Nanobody variants against a NIPSNAP domain-containing protein

The target was a NIPSNAP domain-containing protein from Burkholderiaceae.

Target sequence: MEHIFIELWKFKDSWKNAGVDVRTQYVENLLPALQGLLSAGIEIVAWGYNDPGMDRRADYDAFGVYRMPNRALFDEFQKAVAGSGWYDYFEHVNAGGTLVSPPDMLRQHIQLVMPGAAPGSGN

Starting nanobody, numbered sequentially along the chain: EVQLVESGGGLVQPGRSLTLSCAASGFTVSDAIMGWYRQAPGKQRELVAAIFWDATFYADSVKGRFTISRDNAKNSIYLQMNSLRPEDTALYYCAALALIRGRIRRYWGQGTQVTVSS

Co-folded model of the target and the binder:
């Protein structure tokens, strides 16, 4: 089942102060991981910088949007980011999940259907 | 309208050198992550080398023997392959990850064959 993954990140002082050589080496070390994710079927929908004039702007510098072909890659991407040392350099938050059709989303909001309930999960 | 055209492959003896070229059209190579990939028969495609702005990456199996370079004026990348080994035999692909007309996409050339045999 396809998943959408959204991330926001903000430069930490550790990144700003690392120097060009350190930043270059870190990014070079990410390239094999990026290749692996793309080969497994993860799609980069967008990378961009967060508009400074946006209403209700999240306090983050950049965003990434991805289409994940399945839950396994949705989970593996999160582990890959955590394992890369990314959080030493960037403040970071995630959003994402499976898709809901527009009519179902609106009906579920009206009826207050709470997201995240698993089948058989203690109700 | 994006095209990547590889050239420079061929049959060479072990220990010799080849230079692969990739001419890009439809985007500017300096605005992309450019790379060389290879696929031997029965094996998975692997990243060999990549370049974007001043940064380069090399697979451990080719480090010290292969050099990727970029010529912005010719909108091209190159792979200098020295001290070639039979294990380097593969179809070599030029690839790009680029933002084109608001879309981030990965593009591939059709490949150029490198065969290292005595």
């Amino acid at each position: 089942m396809e998943h959408i993954f959204i991330e926001l990140w903000k430069f930490k002082d550790s990144w700003k102060n690392a120097g060009v050589d350190v930043r270059t080496q870190y990014v070079e070390n990410l390239l094999p991981a990026l290749q692996g994710l793309l080969s497994a079927g993860i799609e980069i929908v967008a990378w961009g910088y967060n508009d400074p004039g946006m209403d209700r702007r999240a306090d983050y510098d950049a965003f990434g949007v991805y289409r994940m072909p399945n839950r396994a890659l949705f989970d593996e991407f999160q582990k890959a980011v955590a394992g890369s040392g990314w959080y030493d350099y960037f403040e970071h938050v995630n959003a994402g999940g499976t898709l809901v059709s527009p009519p179902d989303m609106l009906r579920q909001h009206i009826q207050l259907v709470m997201p995240g309930a698993a089948p058989g999960s203690g109700n | 309208e994006v095209q990547l055209v590889e050239s420079g492959g061929g049959l060479v003896q072990p220990g010799r050198s080849l230079t692969l070229s990739c001419a890009a059209s439809g985007f500017t190579v300096s605005d992309a992550i450019m790379g060389w990939y290879r696929q031997a028969p029965g094996k998975q495609r692997e990243l060999v080398a990549a370049i974007f702005w001043d940064a380069t990456f090399y697979a451990d199996s080719v480090k010290g023997r292969f050099t990727i370079s970029r010529d912005n004026a010719k909108n091209s990348i190159y792979l200098q392959m020295n001290s070639l080994r039979p294990e380097d035999t593969a179809l070599y692909y030029c690839a790009a990850l680029a933002l084109i007309r608001g879309r981030i996409r990965r593009y591939w050339g059709q490949g150029t064959q490198v065969t290292v045999s005595s």

All structures and effects on binding were computed by modelling the complex, and none was measured.

The CDR3 mutation p.Arg106Gln was predicted to improve binding and became the baseline. Arginine had hydrogen-bonded to target Gln35 and rested against Leu38. Glutamine kept only the hydrogen bond, which suggested that the longer, charged side chain was unnecessary.

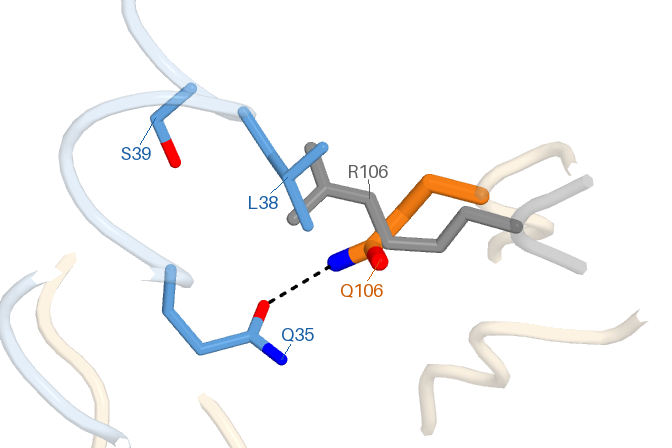
Close-up of p.Arg106Gln, with the old side chain in gray, the new one in orange and target Gln35, Leu38 and Ser39 in blue. These views use one predicted model apiece and draw its polar contacts as dashes; only those that persist from model to model count as bonds in the text.

With p.Ala55Arg in CDR2, the modelled interaction got weaker. Alanine had lain against target Glu28, whereas arginine contacted and hydrogen-bonded to Thr24. Binder Ile104 gained contact with target Trp47, but the backbone hydrogen bond from binder Thr56 to Glu28 disappeared, a loss that may have outweighed the gains.

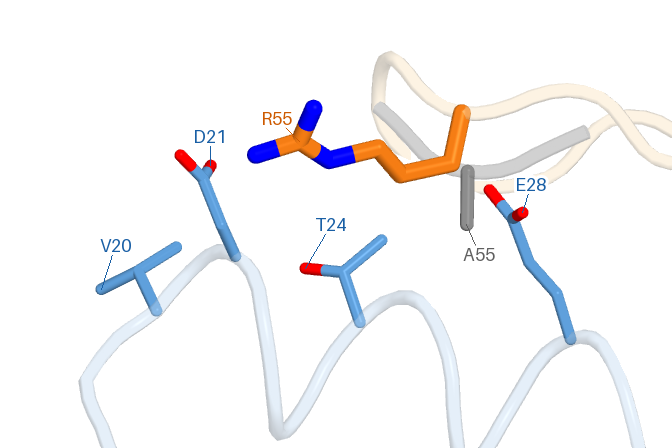
p.Ala55Arg beside target Thr24 and Glu28.

The CDR3 variant p.Ile104Leu came out far behind in the prediction. Isoleucine had packed against the target strand residues Ile44 and Ala46. With leucine, the nanobody could not be placed reliably, so a need for isoleucine's particular branching was only a tentative explanation.

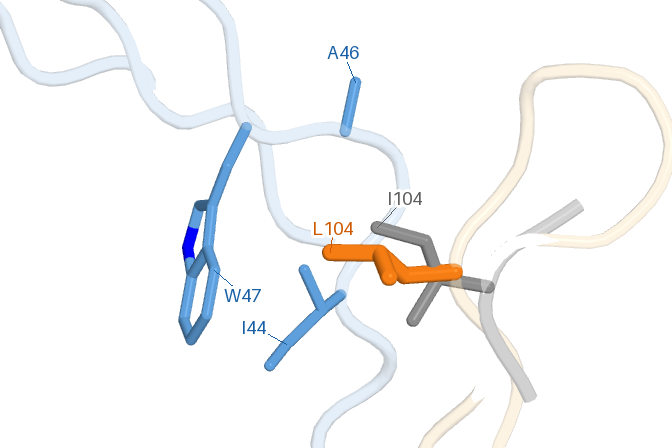
p.Ile104Leu with target Ile44, Ala46 and Trp47.

In CDR2, p.Asp54Arg made the modelled interaction much stronger and was carried forward. Aspartate had found no consistent partner, while arginine formed a salt bridge with target Asp21. A long, positive side chain probably suited this acidic site better than a short, negative one.

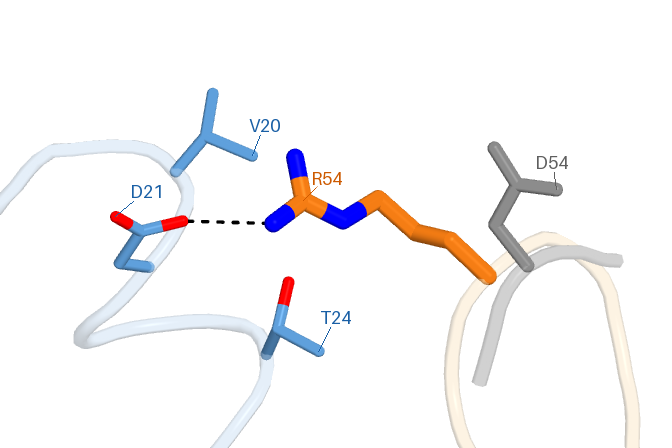
p.Asp54Arg near target Val20, Asp21 and Thr24.

The mutation p.Phe57Leu, also in CDR2, was predicted to impair binding severely. Both side chains touched Leu31 and Pro32 on the target's helical surface, so the contacts alone did not explain the result. Leucine may have covered this nonpolar patch less fully than a flat ring.

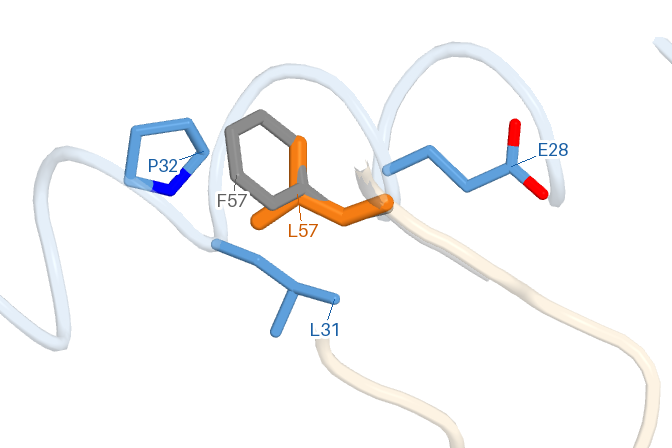
p.Phe57Leu with target Leu31 and Pro32.

A much weaker modelled interaction followed p.Phe52Trp in CDR2. Tryptophan retained phenylalanine's contacts with target Val27 and Leu31, and binder Arg105 gained a salt bridge to target Glu43. Neither observation accounted for the decline, although the larger ring may have fitted poorly.

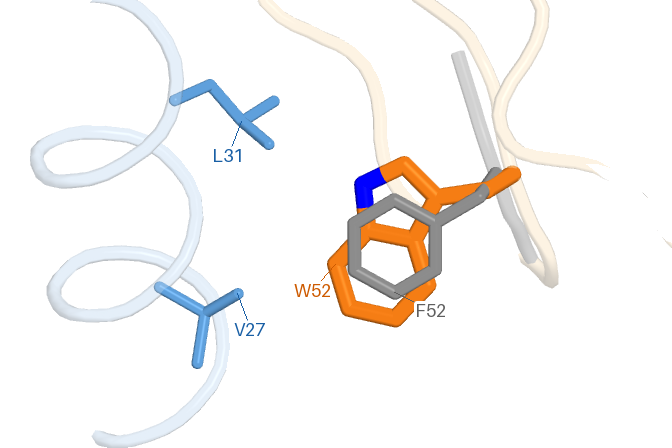
p.Phe52Trp beside target Val27 and Leu31.

The CDR3 pair p.Leu97Phe + p.Gln106Asp fell far behind the baseline in the prediction. Leu97 had contacted target Leu34 and Leu38; phenylalanine kept Leu38 but exchanged Leu34 for Ile44 and Trp47. Aspartate at 106 lost the hydrogen bond to target Gln35 and made no lasting contact. Either the altered packing or the lost bond could have been responsible.

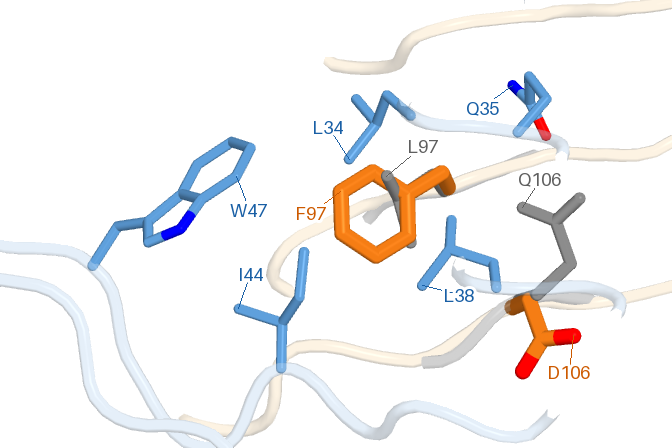
p.Leu97Phe + p.Gln106Asp with target Leu34, Gln35, Leu38, Ile44 and Trp47.

The CDR2 pair p.Phe52Val + p.Thr56Ile came out ahead in the prediction, and both mutations joined the baseline. Valine stayed against target Leu31 but no longer reached Val27. Isoleucine preserved the hydrogen bond to target Glu28, which used the binder's backbone and so did not require threonine. Binder framework residue Leu47 also gained contact with target Pro32. Neither mutation was tested alone, leaving their contributions unresolved.

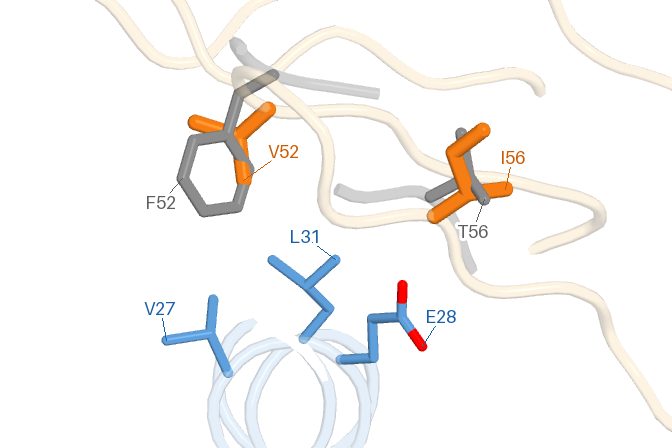
p.Phe52Val + p.Thr56Ile near target Val27, Glu28 and Leu31.

With p.Phe57Trp, the modelled interaction got stronger, and this variant became the baseline. Tryptophan lay on the same target residues, Leu31 and Pro32, while binder Leu47 lost its contact with Pro32. Together with the leucine result, this suggested that a broad aromatic face covered the patch best.

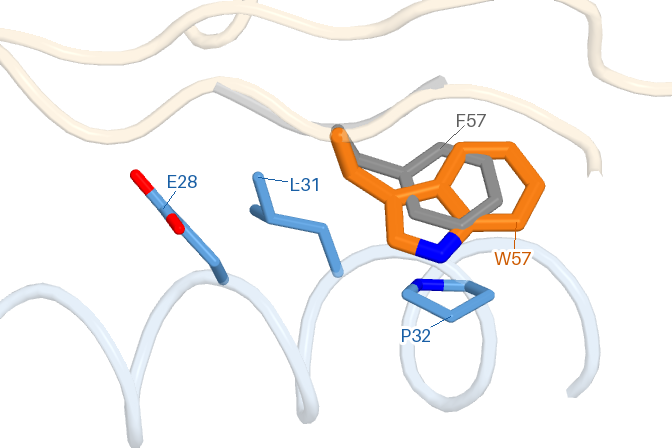
p.Phe57Trp beside target Leu31 and Pro32.

At the same position, p.Trp57Met was predicted to impair binding. Methionine still reached target Leu31 and Pro32, but Leu31 lost contact with binder Ala50 and met binder Ile33 instead. As with leucine, a nonpolar side chain without a ring appeared to be a poorer match.

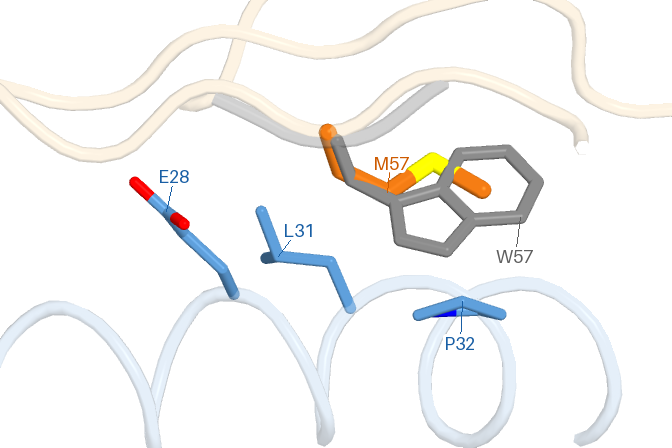
p.Trp57Met with target Leu31 and Pro32.

In CDR3, p.Leu97Gly greatly weakened the modelled interaction. Leucine's packing against target Leu34 and Leu38 gave way to glancing contact with Gln35 and Leu38, and the nanobody shifted. Binder Ile33 picked up those two residues, but binder Trp53 and Arg54 left target Val20, and the Asp21 salt bridge broke. Leu97 thus seemed to help position the whole nanobody.

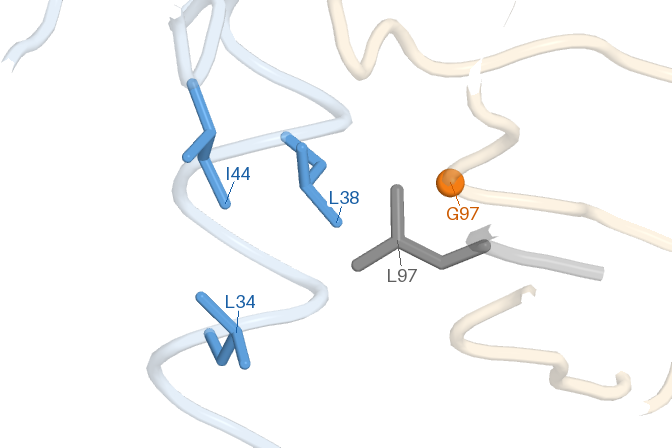
p.Leu97Gly near target Leu34, Leu38 and Ile44.

The variant p.Arg54Tyr came out behind in the prediction. Tyrosine kept arginine's contact with target Val20 and added Thr24, but being uncharged it could not form the salt bridge to Asp21. Binder Trp53 also lost Val20. The added packing apparently did not make up for these losses.

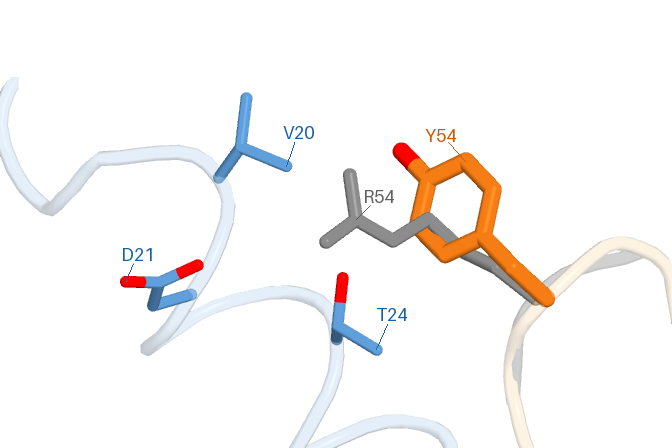
p.Arg54Tyr beside target Val20, Asp21 and Thr24.

Predicted binding was strongly impaired by p.Leu97Asp. Aspartate hydrogen-bonded to target Gln35 instead of packing against Leu34 and Leu38. The nanobody moved, and its framework residue Tyr37 no longer rested on Gln35. A carboxylate was probably ill suited to this hydrophobic site.

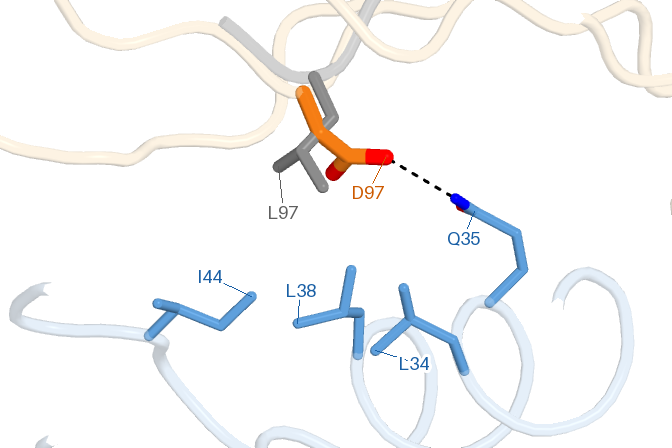
p.Leu97Asp with target Leu34, Gln35 and Leu38.

The CDR2 mutation p.Ala50Gly left the modelled interaction much weaker. Alanine had sat against target Leu31, whereas glycine only grazed Gln35. The nanobody settled differently, with its Tyr37 and Arg45 reaching target Ser39 and its Trp53 and Arg54 losing target Val20. A single methyl group appeared to help seat the binder.

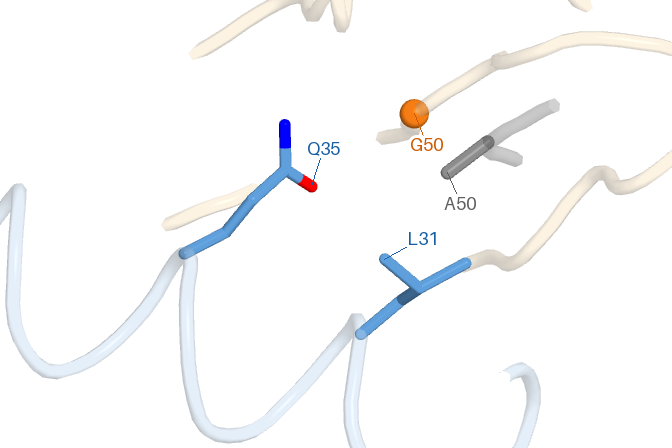
p.Ala50Gly near target Leu31 and Gln35.

With p.Arg54Gly, the design dropped far behind in the prediction. Both the salt bridge to target Asp21 and the packing against Val20 were lost, leaving only marginal contact with Thr24 and Glu28. The milder decline with tyrosine, which retained Val20, suggested that arginine contributed through packing as well as charge.

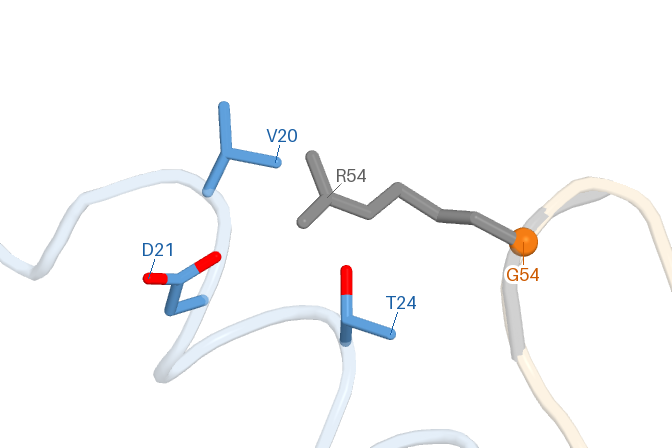
p.Arg54Gly with target Val20, Asp21 and Thr24.

The mutation p.Ala50Tyr was predicted to impair binding greatly. Tyrosine kept the contact with target Leu31, added Pro32 and hydrogen-bonded to the backbone of Glu28. These gains did not explain the outcome, but alongside the glycine result they suggested a space best filled by a small side chain.

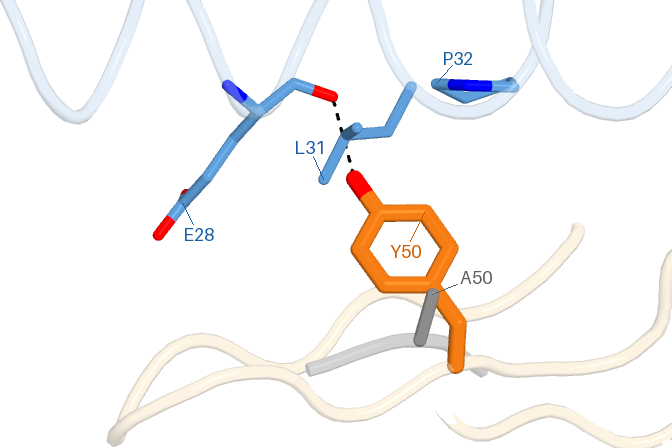
p.Ala50Tyr beside target Glu28, Leu31 and Pro32.

The best design overall carried p.Phe52Val + p.Asp54Arg + p.Thr56Ile + p.Phe57Trp + p.Arg106Gln. It came out far ahead of the starting nanobody in the prediction, and its interface was modelled with confidence.

Final sequence: EVQLVESGGGLVQPGRSLTLSCAASGFTVSDAIMGWYRQAPGKQRELVAAIVWRAIWYADSVKGRFTISRDNAKNSIYLQMNSLRPEDTALYYCAALALIRGRIRQYWGQGTQVTVSS

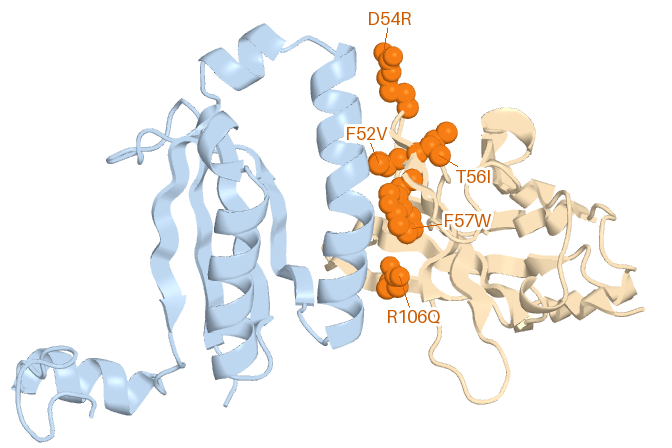
The whole final complex, with the target in pale blue, the binder in pale orange and side chains that differ from the start as orange spheres.

On this target, the predictions favored a largely nonpolar interface with a well-placed positive charge. In CDR2, they preferred arginine at 54 against target Val20 and Asp21, a large aromatic residue at 57 over Leu31 and Pro32, and alanine at 50 and 55 against Leu31 and Glu28, respectively. Valine at 52 and isoleucine at 56 were favored as a pair, with the backbone hydrogen bond to target Glu28 intact. In CDR3, they favored leucine at 97 against target Leu34 and Leu38, isoleucine at 104 against Ile44 and Ala46, and glutamine over arginine at 106, although that residue made no consistent contact in the final model. Binder Tyr37 and Leu47 rested on target Gln35 and were not varied.

The predictions argued against losing the positive charge at binder position 54, removing the ring at 57, adding bulk at 50, 52 or 55, and placing glycine at 50 or 97 or aspartate at 97. Even the conservative change to leucine at 104 was disfavored, and additional contacts did not by themselves mean stronger predicted binding.